A nanobody against an RHS repeat protein from Pasteurellaceae

How does a small binder cover a surface that is greasy and charged at once? That is the problem posed by our target, an RHS repeat domain-containing protein from Pasteurellaceae. Its strands and loops display aromatic rings and leucines alongside arginines and acidic residues. Burying the nonpolar groups is generally favorable, but any charge that loses its water along the way needs a new partner.

Here is the target: MQNSDNPTACTTLCTAPDGTTTEFIRNQYGLLTEVKSTVGQRQQLEQFHYDPQHRLTEALDSEQRRIQLGYDDKDRLSRFTNGRGYQWQYGYNAQHKLSRINRPN

And here is the starting nanobody: QLQLVESGGGLVQPGGSLRLSCEASGSVSNIFYTAWYRQAPGKQRELVATILDDGDTEYADSVKGRFTISRDNAKNTVYLQMNSLRPEDTAIYYCAALQFRGGGLPPHWGKGTPVTVSS

Here is the predicted structure of the unmutated complex.
Amino acid sequence: MQNSDNPTACTTLCTAPDGTTTEFIRNQYGLLTEVKSTVGQRQQLEQFHYDPQHRLTEALDSEQRRIQLGYDDKDRLSRFTNGRGYQWQYGYNAQHKLSRINRPN
Amino acid sequence: QLQLVESGGGLVQPGGSLRLSCEASGSVSNIFYTAWYRQAPGKQRELVATILDDGDTEYADSVKGRFTISRDNAKNTVYLQMNSLRPEDTAIYYCAALQFRGGGLPPHWGKGTPVTVSS
């Protein structure tokens, strides 16, 4: 069901010749929040989450492996967590160049 | 604006090898994360391999031991070396990257480089 007058969310559905469907779901700001793929009776889901400033903070793949992103006061990546839960931290110098990486132990 | 171009795909027999390239241009500074995805007919996109700016890598279980991701910073290029290829590796391969500034994780869905593994 298409609801183009609803400001809260919109959805695009694609059906491949082999019957596979892929649904792209966006929030009210047009940001992609979910991708659902259906093949036969199996459904697979990817999810994307954003902060109030509309920056990507989390992505979950179809196997629920998660990456997480955090940002500093100047809109620069300051933290990254990979799918196994290990975290990197990033620092920047006065020229806004990467100057420090704290790697997981 | 960051642009990524995939290349190196083709037709190969089972057991063969290919090296895919993901060349970055435009706003290439400060890429911290590059990923290869693939999508086969009738299947969802699969994360295949990732590489961080410090060289840390991860692989999907289905490709561990056969695929190697690496980076050449002088060429702004990330490679996926695919060895011992199998028919189930047949897919369109896409790369995606995230930058320290301007964040995002947008895979390419419209292009990519096709890989066909068939006898």

We will compare a series of candidates, each against the baseline, meaning the best design so far. All the structures and outcomes are computed, so each verdict reflects how a model rates the interface, with no laboratory measurement behind it. Numbering runs sequentially along each chain. Mutations are always in the nanobody, whose binding loops are CDR1, CDR2 and CDR3.

We begin in CDR1 with Tyr33→Val, and predicted affinity falls. In the baseline, the tyrosine rests against Phe80, on a strand of the target. With valine, the model cannot place the nanobody reliably, so we have no new contacts to inspect. A short, branched side chain may be a poor substitute for the tyrosine's long, flat, polar-tipped one.

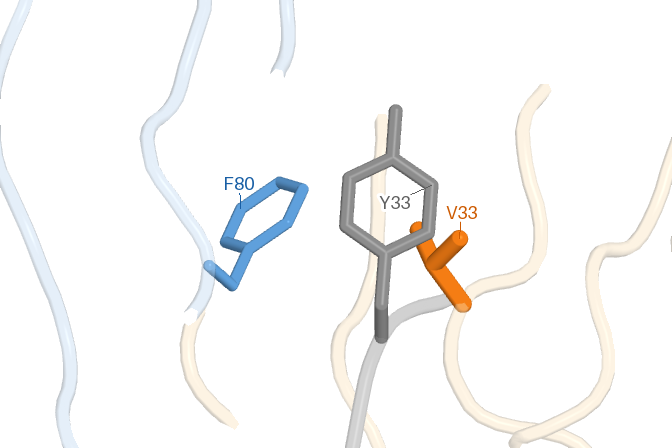
Tyr33→Val beside target Phe80, with the old side chain in gray, the new one in orange and the target's residue in blue. Each close-up shows one of several predicted models, with close polar atoms joined by dashes; a bond that most other predictions lack is treated as absent in the text.

The next candidate combines Tyr33→Met with Asp54→Asn and Glu58→Asp in CDR2. The predicted effect is negative. Baseline Asp54 hydrogen-bonds to target Trp88 and forms a salt bridge with target Arg103, while Glu58 does the same with the target's Asn82 and Arg84, respectively. The mutations remove a ring, neutralize one acid and shorten another. No dependable pose emerges, and we cannot divide the blame among them.

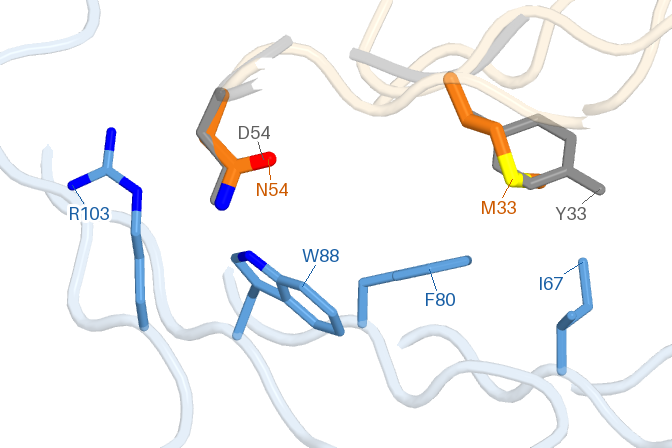
Asp54→Asn and Tyr33→Met, laid onto the baseline pose, with target Ile67, Phe80, Trp88 and Arg103.

Now take Asp56→Thr, in CDR2. Predicted affinity drops. The aspartate lies against target Trp88, whereas the threonine variant has no clear placement. Losing the charge or adding a branch near the backbone could matter, but that packing contact alone does not explain the result.

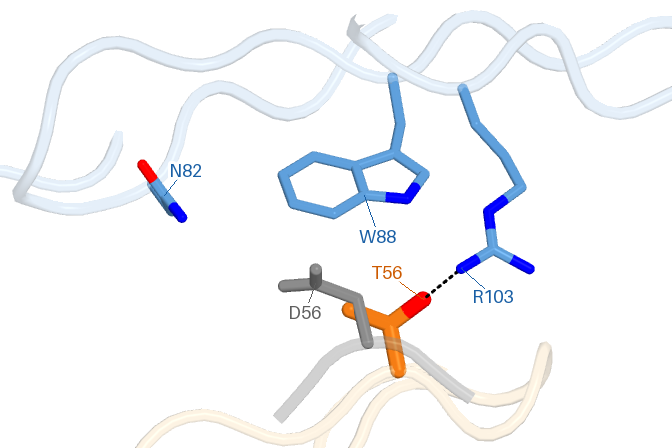
Asp56→Thr with target Asn82, Trp88 and Arg103.

Back in CDR1, Tyr33→Phe has a negative predicted effect. Phenylalanine keeps the ring that meets target Phe80 and lacks only the hydroxyl, yet the pose becomes uncertain. Together with valine, this suggests that hydrophobicity is not enough here, although the baseline contacts reveal no partner for that hydroxyl.

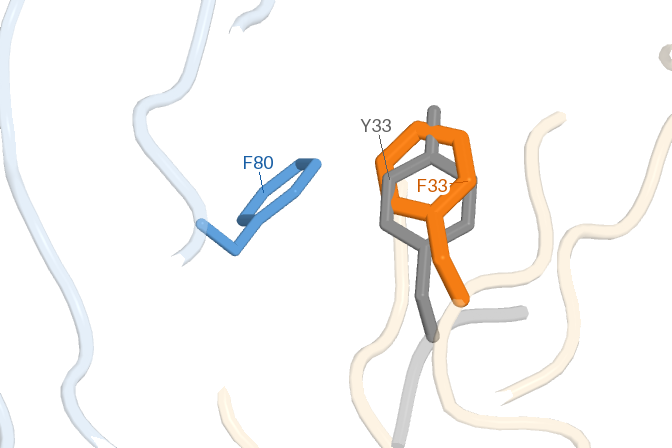
Tyr33→Phe next to target Phe80.

With Glu58→Leu, in CDR2, predicted affinity falls sharply. The glutamate hydrogen-bonds to target Asn82 and pairs with Arg84 on a target loop. Leucine can do neither, and the model finds no convincing arrangement for the complex. I would infer that this polar patch needs a polar partner, preferably an acid.

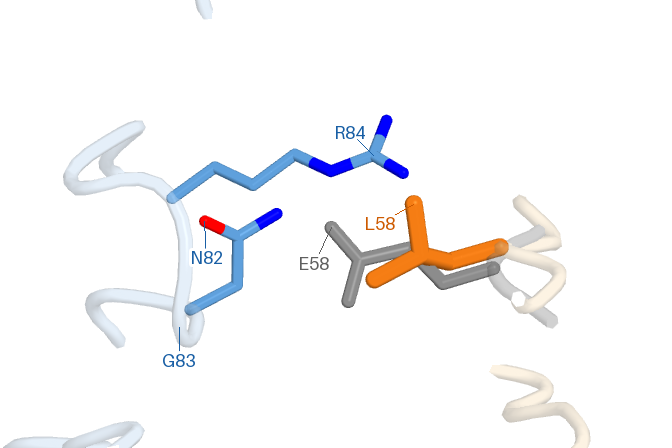
Glu58→Leu with target Asn82, Gly83 and Arg84.

Nearby, Asp56→Leu lowers predicted affinity. We might expect leucine to suit target Trp88, which the aspartate packs against, but no trustworthy pose results. Since threonine also loses ground, the likelier common cause is the missing carboxylate, in a neighborhood that includes the target's positive Arg103.

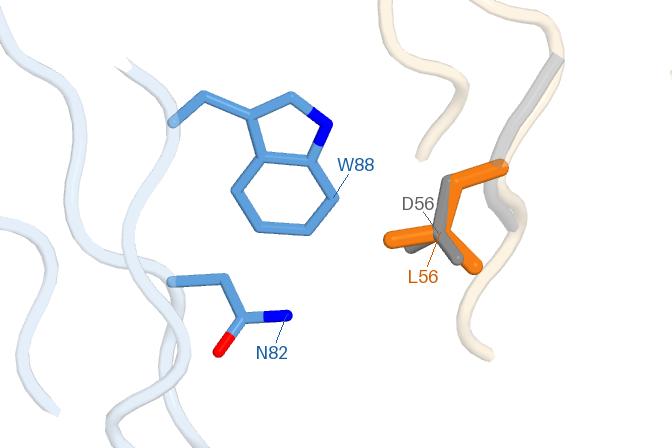
Asp56→Leu, placed on the baseline pose, with target Asn82 and Trp88.

Moving to CDR3, we have Gly104→Ser, and the predicted effect is negative. The glycine only grazes target Leu56, and the serine variant cannot be positioned with confidence. A small polar side chain may be unwelcome here, though so faint a contact tells us little.

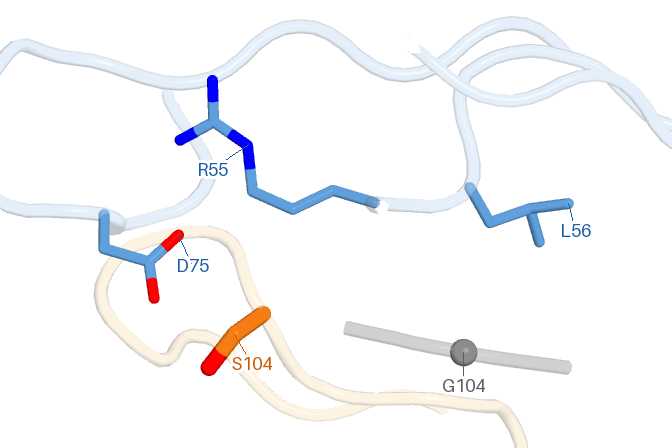
Gly104→Ser, overlaid on the baseline pose, with target Arg55, Leu56 and Asp75.

Asp53→Asn, in CDR2, leaves predicted affinity about the same. The aspartate just brushes the target's Tyr90, Leu98 and Ile101, and the asparagine makes no consistent contact. Elsewhere, nanobody Arg101 stops packing against target Arg76. Apparently neither that contact nor the charge at position 53 contributes much. We keep the starting design as our baseline.

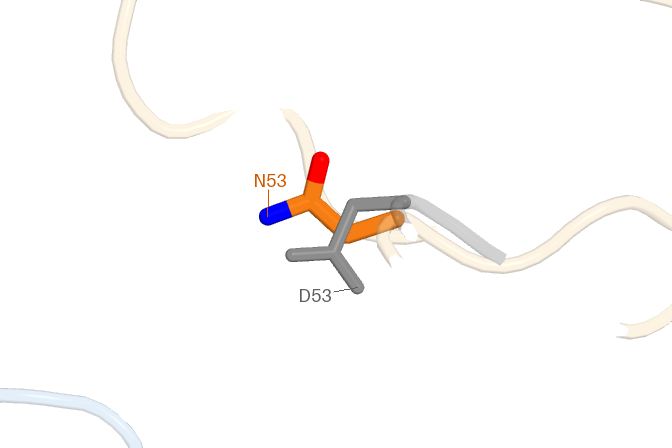
Asp53→Asn, with the old binder laid onto the new pose and no target residue near enough to draw.

Next is Asp54→Asn on its own. The predicted effect is strongly negative. Asparagine has nearly the shape of aspartate and could still hydrogen-bond to target Trp88, but it cannot form the salt bridge to target Arg103. The pose is no longer well defined, which points to that charge pair as an anchor of this baseline. Notice that the earlier combination containing this mutation suffers less, so these effects need not add up.

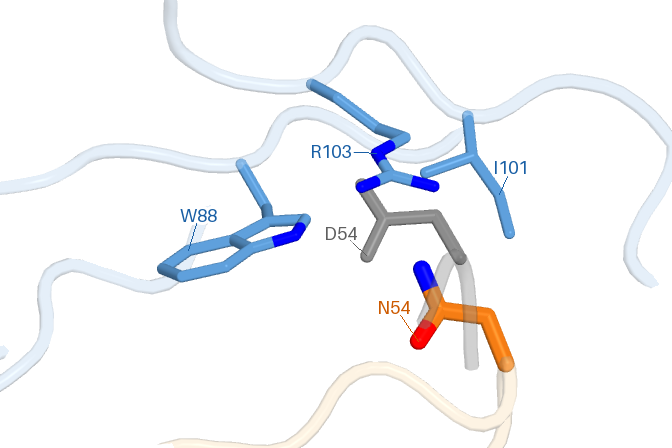
Asp54→Asn with target Trp88, Ile101 and Arg103.

Consider Phe32→Ile in CDR1, together with Asp53→Ser and Asp56→Ser in CDR2. Predicted affinity falls a long way. Baseline Phe32 nestles among the target's Leu69, Leu77 and Phe80, a nonpolar patch that suits a broad ring. Asp53 is marginal, while Asp56 leans on target Trp88. The variant's placement is unresolved. Losing the ring or the acid at position 56 could be costly, but this candidate cannot separate them.

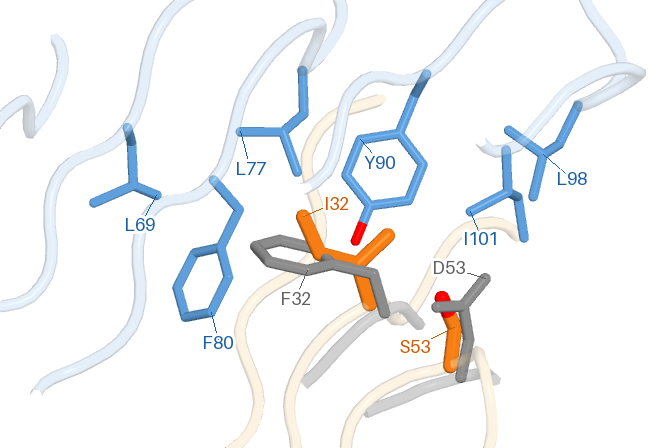
Phe32→Ile and Asp53→Ser, laid onto the baseline pose, with target Leu69, Leu77, Phe80, Tyr90, Leu98 and Ile101.

For Leu52→Trp, in CDR2, the predicted effect is large and negative. Leucine fits against the target's Phe80 and Trp88, while tryptophan yields no reliable complex. A plausible reading is that the space beside those rings accommodates a medium aliphatic side chain but not a rigid, bulky indole.

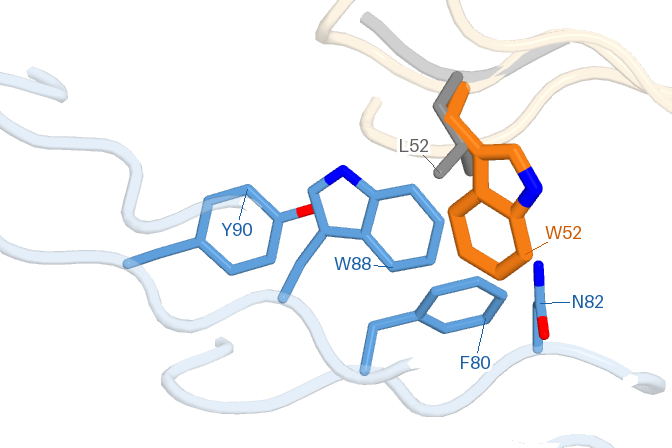
Leu52→Trp, placed on the baseline pose, with target Phe80, Asn82, Trp88 and Tyr90.

Now we combine Asp53→Met and Asp54→Gln in CDR2 with Arg101→Trp in CDR3. Predicted affinity rises, and the pose shifts. Met53 packs against target Tyr90, which the aspartate hardly reached. Gln54 gives up the old contacts with the target's Trp88 and Arg103, instead hydrogen-bonding to its Tyr90 and packing against that ring and Ile101. Trp101 only skims target Lys74, where the arginine rested on target Arg76.

How can position 54 afford to lose its charge now? Perhaps because nanobody Asp56 takes over the salt bridge to target Arg103, and also hydrogen-bonds to target Trp88. Framework Asp61 gains a salt bridge to target Arg84, while nanobody Phe100 loses its backbone hydrogen bond to target Leu77 and its packing on Tyr90. The credit belongs to the mutations as a set, and all three enter the new baseline.

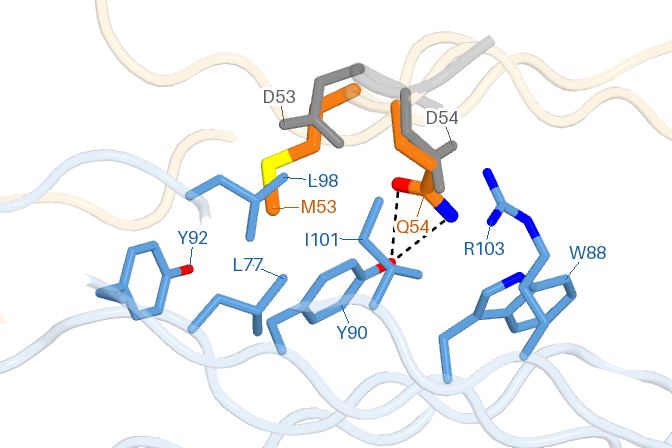
Asp54→Gln and Asp53→Met, with the old binder laid onto the new pose, near target Trp88, Tyr90, Leu98, Ile101 and Arg103.

On that background come Leu52→Thr and Glu58→Asp in CDR2, with Leu105→Val in CDR3. Predicted affinity drops steeply. In the baseline, Leu52 contacts the target's Phe80 and Trp88, Glu58 hydrogen-bonds to target Asn82, and Leu105 lightly touches target Leu56. Every replacement is shorter, so lost reach is a reasonable guess. With simultaneous changes and no settled pose, however, we cannot single one out.

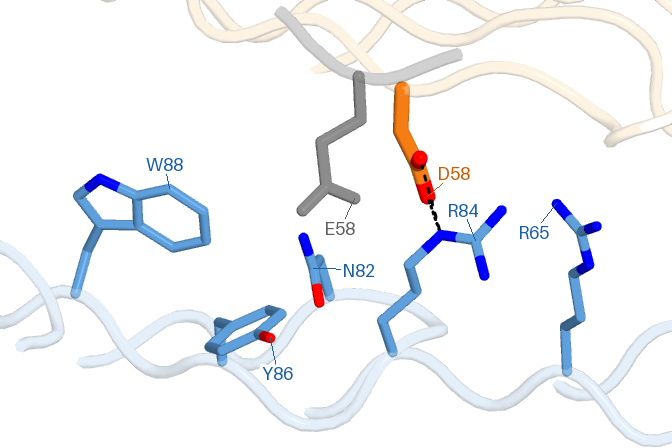
Glu58→Asp with target Arg65, Asn82, Arg84, Tyr86 and Trp88.

Pro106→Arg, in CDR3, has a positive predicted effect. The proline sits against target Leu32. The arginine packs against Leu31 and hydrogen-bonds to the backbone of His54, both in target loops. That probably suits its dual character, a hydrocarbon stem ending in hydrogen-bond donors. Elsewhere in the nanobody, Phe32 trades target Leu69 for Tyr90, Tyr33 picks up target Ile67, and Ile92 meets target Ala16. We carry Arg106 forward.

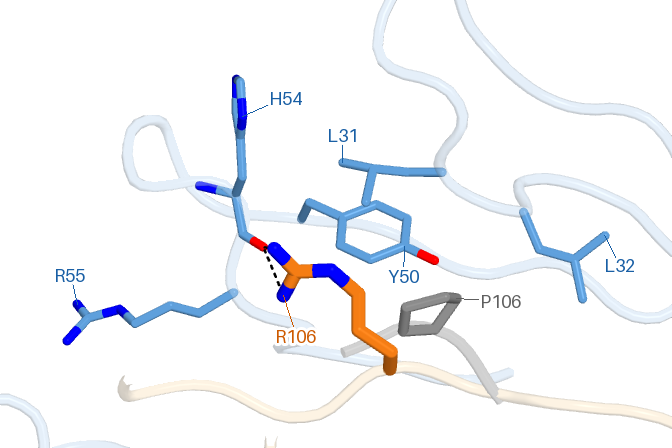
Pro106→Arg with target Leu31, Leu32, Tyr50, His54 and Arg55.

In the same loop we make Gly104→Pro, and predicted affinity goes up. Where glycine scarcely reaches the target's Arg55 and Tyr71, proline packs against both. Its ring offers nonpolar surface and restrains the backbone, and either property might explain why it helps when serine, on the starting design, does not.

The framework adjusts too. Its Tyr37 and Leu47 now pack against the target's Asp61 and Arg65, respectively, and its Gln44 hydrogen-bonds to the backbone of target Ser62. Meanwhile nanobody Ile92 leaves target Ala16, and target Leu56 loses its packing with nanobody Leu98 and its backbone hydrogen bond with nanobody Leu105. Pro104 joins the baseline.

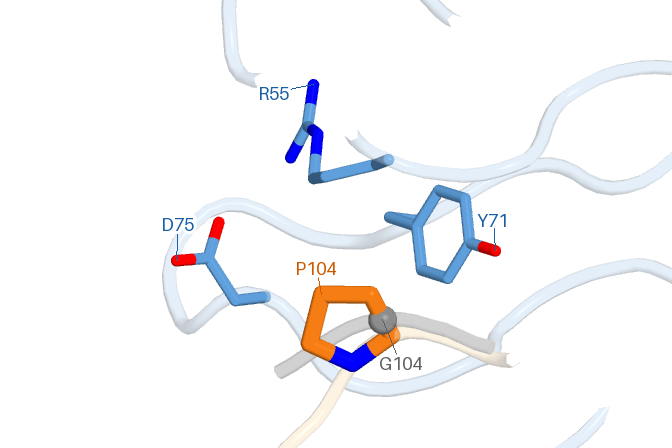
Gly104→Pro with target Arg55, Tyr71 and Asp75.

Returning to CDR2, Asp56→Glu is essentially neutral in the prediction. Like aspartate, glutamate hydrogen-bonds to target Trp88, forms a salt bridge with target Arg103 and packs against both. Framework Arg45 loses its packing against target Glu46. The carboxylate seems to matter more than the length of its tether, and the baseline keeps Asp56.

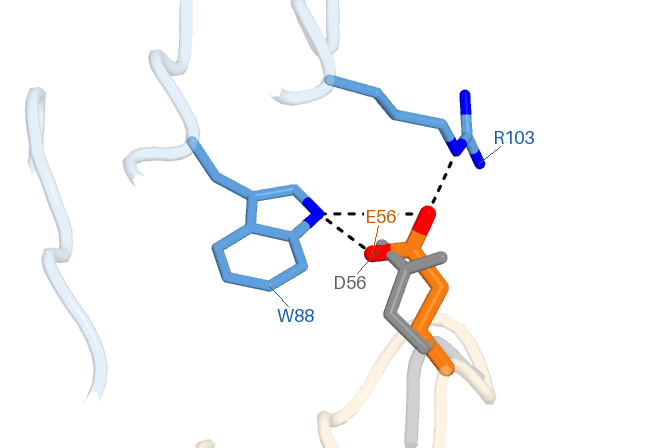
Asp56→Glu with target Trp88 and Arg103.

The best design of the series therefore carries Asp53→Met, Asp54→Gln, Arg101→Trp, Gly104→Pro and Pro106→Arg. Its interface is confidently modelled, and its predicted affinity is far above that of the start.

Its sequence is: QLQLVESGGGLVQPGGSLRLSCEASGSVSNIFYTAWYRQAPGKQRELVATILMQGDTEYADSVKGRFTISRDNAKNTVYLQMNSLRPEDTAIYYCAALQFWGGPLRPHWGKGTPVTVSS

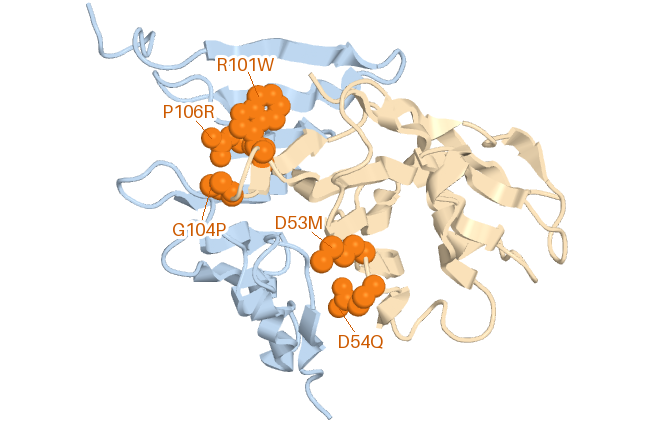
The whole final complex, with the target in pale blue, the nanobody in pale orange and the side chains that differ from the start as orange spheres.

So what does this target want from a binder? Over its nonpolar patch of Leu77, Phe80, Trp88 and Tyr90, the predictions favor fitted packing: tyrosine at nanobody position 33, a medium-sized leucine at 52, and aromatic rings at 32 and 100, though neither of those rings is tested alone. Nanobody Met53 and Gln54 add packing and a hydrogen bond at target Tyr90, with support only as a set alongside Trp101. Facing the target's Arg103 and Arg84, the predictions favor acids, with aspartate or glutamate at 56 and glutamate at 58.

In CDR3, they favor proline at 104 against the target's Arg55 and Tyr71, and arginine at 106 reaching the backbone of target His54. The modelled interface also draws on nanobody Leu105 and Pro107 for nonpolar packing, and on framework Arg45 and Trp109 around target Glu46.

The changes to avoid, by these predictions, are valine or phenylalanine at 33, tryptophan's bulk at 52, uncharged replacements at 56 or 58, serine at 104, and removing the acid that pairs with target Arg103 unless another takes its place.